This site asks a binder to cover oily, aromatic side chains while also accommodating the lysines, arginines and histidines that lie among them. The target is a periplasmic heavy metal sensor from Prevotellaceae, and the binder is a helical minibinder of 78 residues.

Target sequence: MKKSLLTLLFAFAAISMVAHPPHKFDPEQFQAELEKFITAEVSLSQAESAAFFPVYRELRKKQRNIFKQIKHYKHVNPTDNKAAAEAIKQQDKLELEMKELLKDYHNKFMTLLPATTVFQILKAEDKFHRQLFKGKK

Starting binder sequence: SFREVLRAAARFIDDALALSETIPDSERPALLSLAWSAFLRFIEAVDANNDDDEDNDRLAQRLFHEFWWMLVDFAESQ

Predicted complex (target, then binder):
């Protein structure tokens, strides 16, 4: 715990070197901005957007639920060999579930849109995250 | 180095998640604000230090997603 506080304090001190960070994180606002960005970047039609984004949001919700379970196992501290082995197995299972989830939904996306369009969407998502803060370098 | 930036980010994520389990509700907005600022620093550091190593790129992407989901979790716990 003391090491965790020191690490967070170090990150906080480093923050003072940032010229002008955004004021708030609003996940719904960022999701809406991401969807607008993907639409414009890939030139999705209204019909394509209407078919794609409900399934995309479904994936995001499922990813969050798996992350919550992964978070739980990051904080267990089992002292017994049997409990430790179970915690390792559950963590590995959840990481595999996350990868399988992505694979399943990428296949789902390709049933809705051409594979080339899906590839462009994944690229646009990546580009959005890189541009999120206006990279003033 | 890029690898050192990635390891620092991984440590921050682990420490912030652990702290989130034990801090009082009154301190949660401060934790979210700190995590948000650390995320902005992580993105900036990744852009500045990218070394084109395939393994480092995969690790950076993984850490980006973990950081993002941590922020969503902290924000929704408010």
């Amino acid at each position: 715990m003391k090491k965790s506080l020191l690490t967070l304090l170090f990150a906080f001190a480093a923050i003072s070197m940032v010229a002008h960070p955004p004021h708030k994180f609003d996940p719904e606002q960022f999701q809406a901005e991401l969807e607008k960005f993907i639409t414009a970047e890939v030139s999705l039609s209204q019909a394509e957007s209407a078919a794609f984004f409900p399934v995309y949001r479904e994936l995001r919700k499922k990813q969050r639920n798996i992350f919550k379970q992964i978070k739980h196992y990051k904080h267990v501290n089992p002292t017994d060999n049997k409990a430790a082995a179970e915690a390792i197995k559950q963590q590995d299972k959840l990481e595999l579930e996350m990868k399988e989830l992505l694979k399943d939904y990428h296949n789902k996306f390709m049933t809705l849109l051409p594979a080339t369009t899906v590839f462009q969407i994944l690229k646009a998502e990546d580009k959005f995250h890189r541009q999120l803060f206006k990279g003033k370098k | 180095s890029f690898r050192e930036v990635l390891r620092a980010a991984a440590r921050f994520i682990d420490d912030a998640l652990a702290l989130s389990e034990t801090i009082p509700d009154s301190e949660r907005p401060a934790l979210l604000s700190l995590a948000w600022s650390a995320f902005l620093r992580f993105i900036e550091a990744v852009d500045a230090n990218n070394d084109d190593d395939e393994d480092n790129d995969r690790l950076a992407q993984r850490l980006f997603h973990e950081f993002w989901w941590m922020l969503v979790d902290f924000a929704e716990s408010q």

All structures here are computed predictions, and each outcome comes from scoring their interfaces, not from measurement. Substitutions are always made in the binder, on the best design so far, called the parent.

## Design 1

Problem: Binder Leu34 rests against target Leu8 and Phe12. What does phenylalanine in place of Leu34 do?

Solution: The predicted effect is neutral, and the starting design remains the parent. The ring finds no steady partner, though binder Leu32 now meets target Phe25, perhaps compensating.

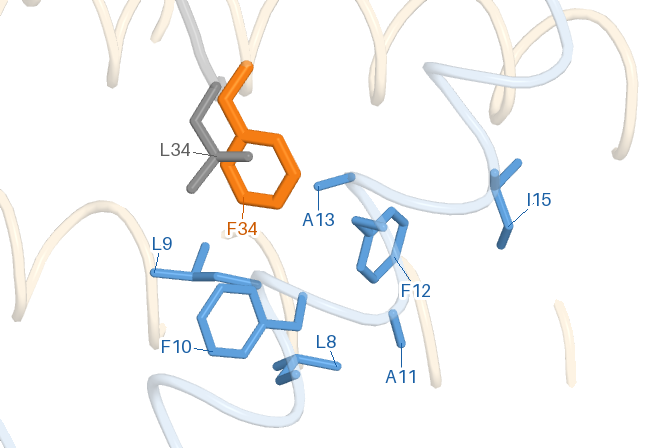
Phenylalanine (orange) in place of Leu34 (gray), with target residues including Leu8 and Phe12 in blue. In every panel, a dashed line is a polar contact in that particular model; a bond that most other predictions lack is treated as absent in the text.

## Design 2

Problem: Binder Phe12 touches target Leu8 and Ala11, and binder Asp73 pairs with target Lys71. What about methionine in place of Phe12 and proline in place of Asp73?

Solution: This design is inferior by the score. It has no reliable placement on the target. Proline may disrupt the third helix, but neither substitution is tested alone.

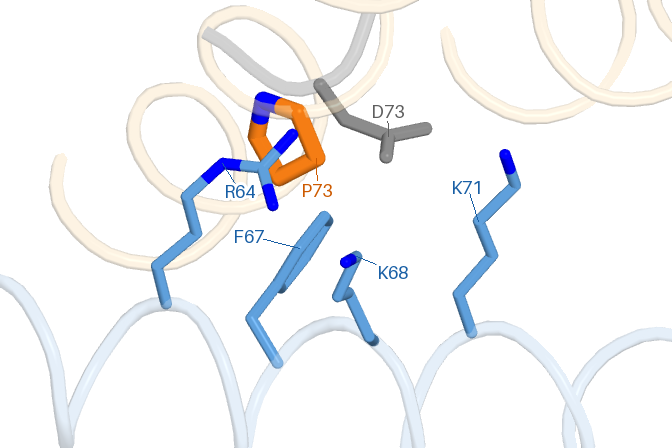
Proline in place of Asp73, overlaid on the parent's pose, with target Lys68 and Lys71.

## Design 3

Problem: Binder Asp15 has no steady partner, while binder Met70 lies against target Phe67. How do histidine in place of Asp15 and arginine in place of Met70 fare?

Solution: Their predicted effect is negative. The binding geometry is uncertain, so a lost hydrophobic contact is only one possible cause.

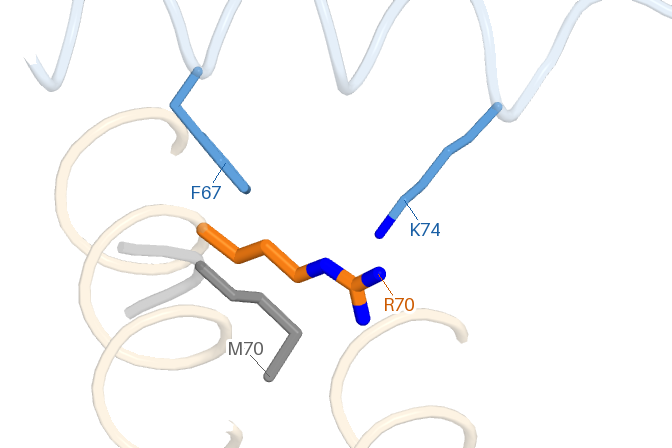
Arginine in place of Met70, with target Phe67 and Lys74.

## Design 4

Problem: Binder Glu21 pairs with target Lys71 and touches His75; binder Phe64 meets target His129. What follows from alanine in place of Glu21 and leucine in place of Phe64?

Solution: The design is level by the score, so the parent stays. Alanine loses those contacts and leucine only grazes the target. New packing elsewhere, including binder Ile43 on target Leu132, may offset this.

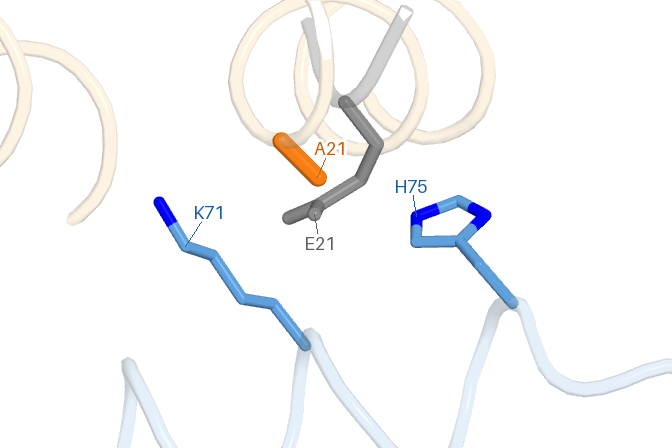
Alanine in place of Glu21, with target Lys71 and His75.

## Design 5

Problem: Binder Arg41 leans on target Ile15. What does glutamine in place of Arg41 change?

Solution: Little changes by the score, and the parent stays. No dependable pose is available to explain why.

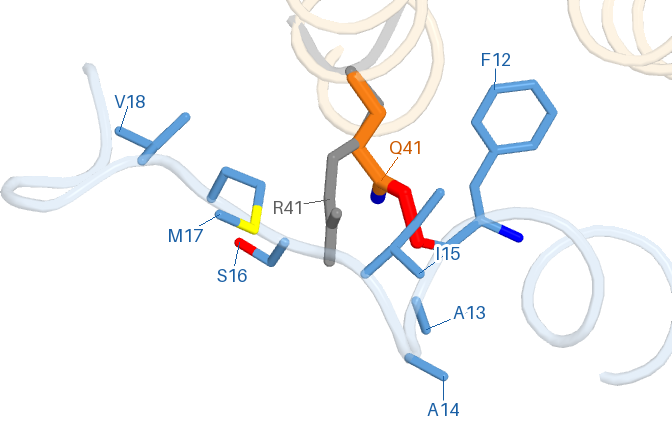
Glutamine in place of Arg41, with target Phe12 through Val18.

## Design 6

Problem: Binder Ala18 just brushes target His75. What happens with arginine in place of Ala18?

Solution: The predicted effect is neutral, and alanine is kept. The longer chain reaches His75, but binder Leu34 loses target Phe12, possibly an even trade.

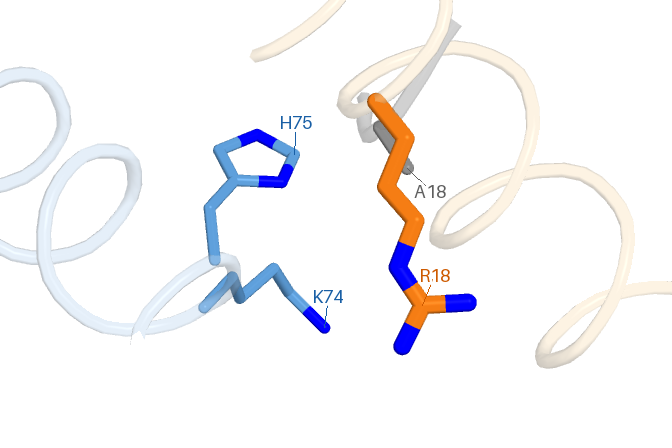
Arginine in place of Ala18, with target Lys74 and His75.

## Design 7

Problem: Binder Glu76 forms a salt bridge with target Arg64. How does tryptophan in place of Glu76 compare?

Solution: By the score it roughly ties with the parent, which is retained. Its placement is too uncertain to show whether anything replaces the bridge.

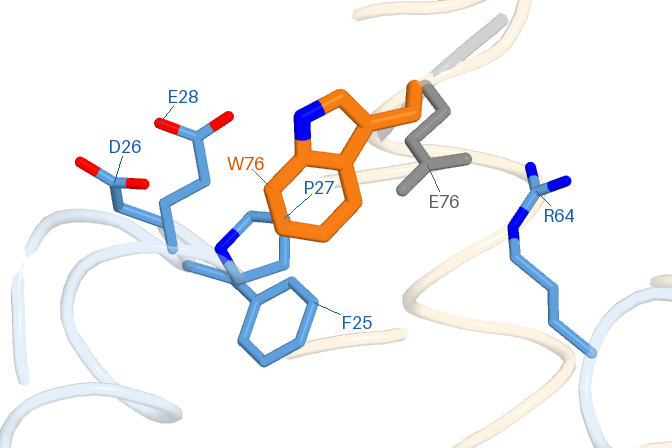
Tryptophan in place of Glu76, overlaid on the parent's pose, with target Pro27 and Arg64.

## Design 8

Problem: Binder Asp73 sits against target Lys71 in a salt bridge. What does glutamate in place of Asp73 do?

Solution: The predicted effect is negative. No trustworthy pose emerges, but since the charge is unchanged, side-chain length may matter here.

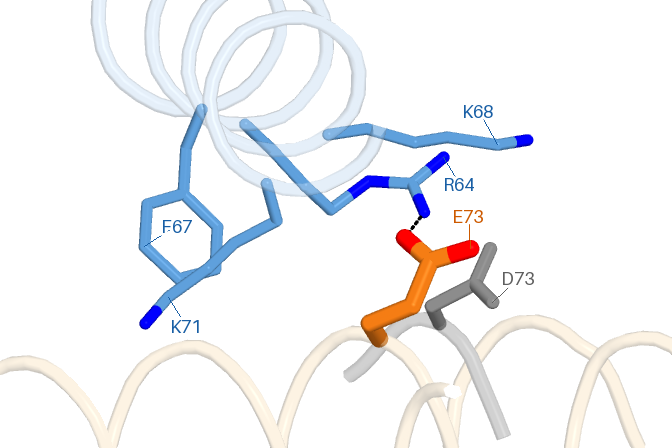
Glutamate in place of Asp73, with target Lys68 and Lys71.

## Design 9

Problem: Binder Ile43 scarcely reaches target His129. What comes of serine in place of Ile43?

Solution: This design is superior by the score and becomes the parent. Serine hydrogen-bonds to the backbone of target Arg130. Binder Asp57 gains a salt bridge with that arginine, and binder Gln61 meets target Asp126. A small polar side chain probably lets this target helix approach more closely.

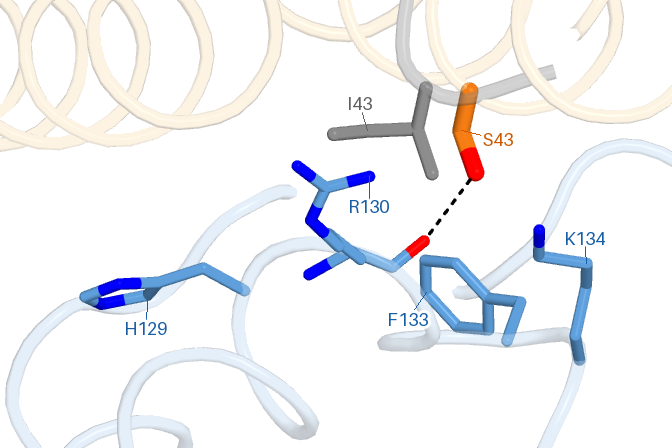
Serine in place of Ile43, with target His129, Arg130 and Phe133.

## Design 10

Problem: Binder Trp36 nestles among target Lys24, Phe25, Phe30, Leu132 and Phe133 and hydrogen-bonds to the His23 backbone. Binder His65 skims target Glu125, Asp126 and His129. What about lysine in place of Trp36 and proline in place of His65?

Solution: The pair is far inferior by the score. The binder cannot be placed reliably. An emptied aromatic pocket, a kinked helix or both could be responsible.

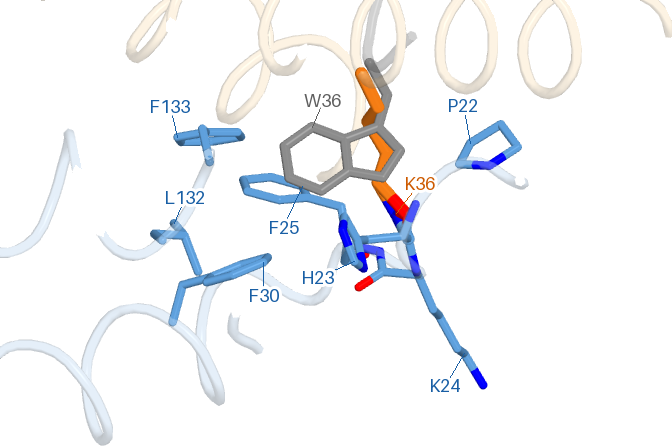
Lysine in place of Trp36, with target Phe25, Phe30 and Leu132.

## Design 11

Problem: Binder Leu40 touches target Pro22 and Phe133, and binder Trp69 spans target Arg60, Gln63, Arg64 and Phe67. How do arginine in place of Leu40 and aspartate in place of Trp69 fare?

Solution: Together their predicted effect is negative. The pose is unresolved, though exchanging hydrophobic side chains for charged ones plausibly costs packing.

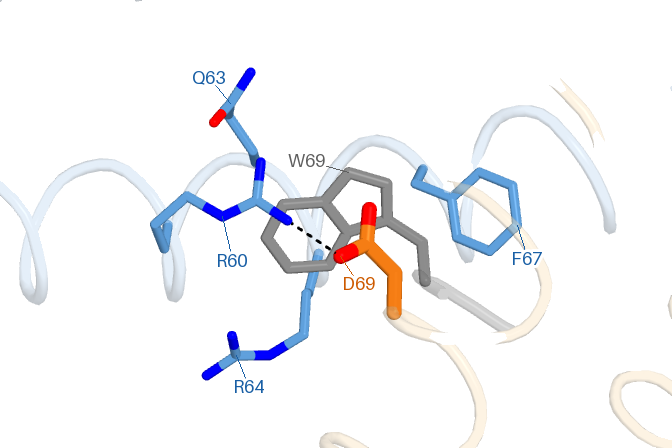
Aspartate in place of Trp69, with target Arg60, Gln63, Arg64 and Phe67.

## Design 12

Problem: Binder Leu17 contacts target Phe67, Lys71 and His75, and binder Gln61 hydrogen-bonds to target Asp126. What results from valine in place of Leu17 and asparagine in place of Gln61?

Solution: The predicted effect is strongly positive, and both pass into the new parent. The binder shifts: valine touches target Lys71, asparagine hydrogen-bonds to target Asp126 and Arg130, and binder Asp14 gains a salt bridge with target Lys71. The shorter side chains may allow better seating, but their contributions cannot be separated.

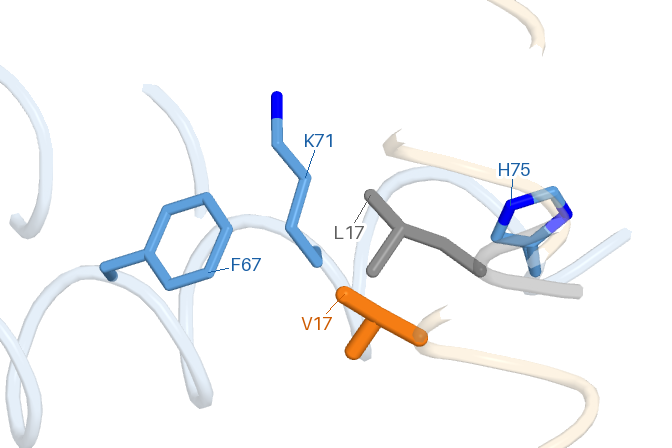
Valine in place of Leu17, with target Phe67, Lys71 and His75.

## Design 13

Problem: Binder Phe64 now lies against target His129 and Arg130. What does leucine in place of Phe64 do alone?

Solution: It is inferior by the score. Leucine keeps both neighbors, but contacts rearrange elsewhere, and binder Ser43 loses a hydrogen bond to the backbone of target Phe133. The ring may brace this newer pose, which would fit its apparent dispensability in design 4.

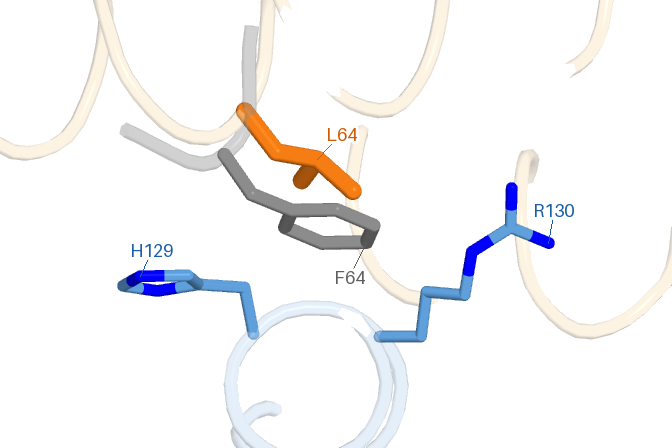
Leucine in place of Phe64, with target His129 and Arg130.

## Design 14

Problem: Binder His65 now hydrogen-bonds to target Glu125. How does methionine in place of His65 compare?

Solution: The predicted effect is strongly negative. Methionine only grazes target Arg60 and Gln63, and binder Trp36 loses target Phe30 and Leu132. The histidine's polar link probably helps hold the neighboring packing in register.

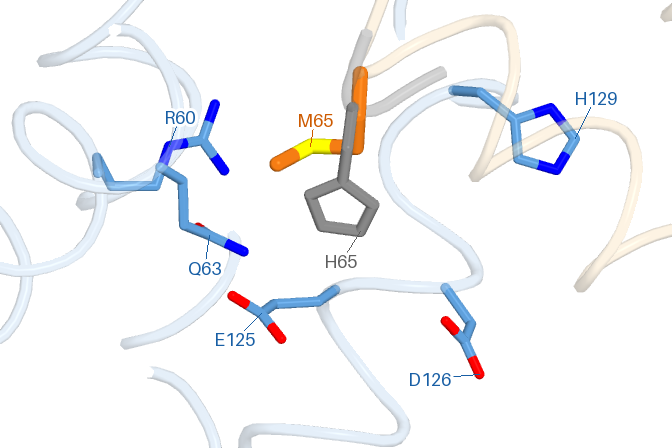
Methionine in place of His65, with target Arg60, Gln63 and Glu125.

## Design 15

Problem: Binder Trp68 contacts target Phe30, Leu34, Tyr56, Arg60 and His129. What happens with aspartate in place of Trp68?

Solution: Superior by the score, this design becomes the parent. Aspartate still touches target Phe30, forms a salt bridge with target Arg60 and hydrogen-bonds to target His129. Matching these polar groups appears to be worth more than bulk.

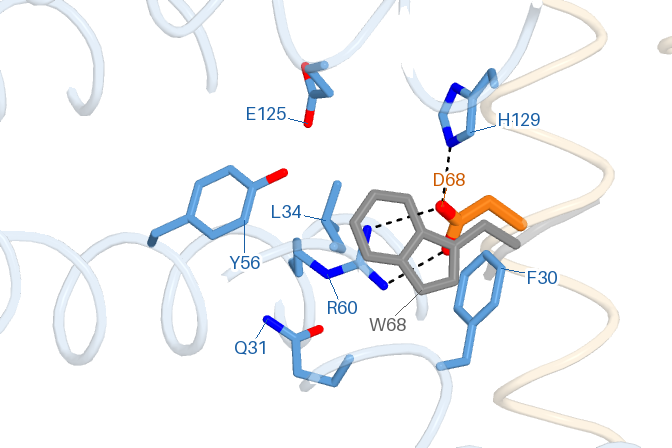
Aspartate in place of Trp68, with target Phe30, Arg60 and His129.

## Design 16

Problem: Binder Asn61 hydrogen-bonds to target Arg130. What follows from arginine in place of Asn61?

Solution: The predicted effect is neutral, and asparagine stays. The new arginine touches target Asp126 but sits near the like charge of target Arg130, so attraction and repulsion may cancel.

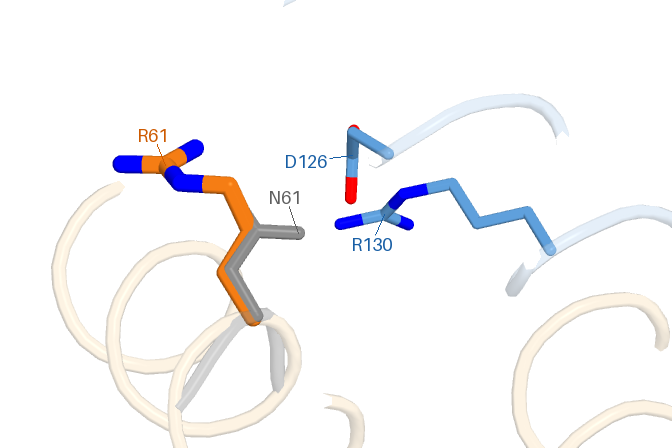
Arginine in place of Asn61, with target Asp126 and Arg130.

## Design 17

Problem: Binder Ala8 makes glancing contact with target Ile15. What does tryptophan in place of Ala8 do?

Solution: It is comparable by the score and is not carried forward. Binder Arg41 gains contact with target Phe12, but the tryptophan has no steady partner, suggesting a peripheral position.

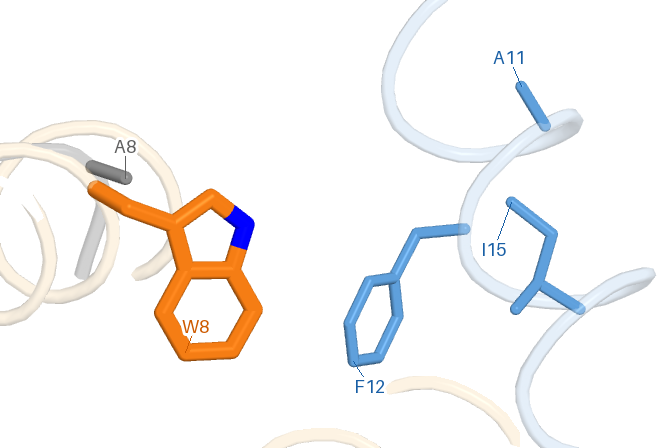
Tryptophan in place of Ala8, with target Ala11, Phe12 and Ile15.

## What the target wants

Design 15 is the best overall, far superior to the start by the score, with a confidently predicted interface. It carries valine in place of Leu17, serine in place of Ile43, asparagine in place of Gln61 and aspartate in place of Trp68.

Its sequence: SFREVLRAAARFIDDAVALSETIPDSERPALLSLAWSAFLRFSEAVDANNDDDEDNDRLANRLFHEFDWMLVDFAESQ

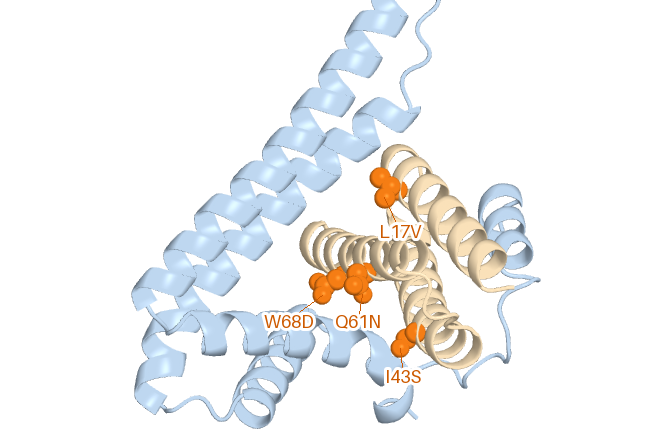
The final complex, with the target pale blue, the binder pale orange and side chains that differ from the start as orange spheres.

The predictions favor hydrophobic packing combined with well-placed polar groups. Binder Trp36, Phe39 and Leu40 cover the patch around target Phe25, Phe30 and Leu132, while binder Trp69 and Met70 cover target Phe67. The case for keeping these hydrophobic rests on modelled contacts and paired substitutions.

Along the target helix from Glu125 to Phe133, the favored binder has a small hydrogen-bonding side chain at position 43, an aromatic ring at 64, histidine at 65 and a carboxylate at 68 that also reaches target Arg60. The shorter Val17 and Asn61 are favored as a pair, and acidic binder residues 14, 66, 73 and 76 face the target's lysines and Arg64.

The predictions disfavor lengthening binder Asp73, replacing His65 with methionine and, in the final pose, trading Phe64 for leucine. Less certainly, they argue against proline in the third helix and against charges at the hydrophobic anchors.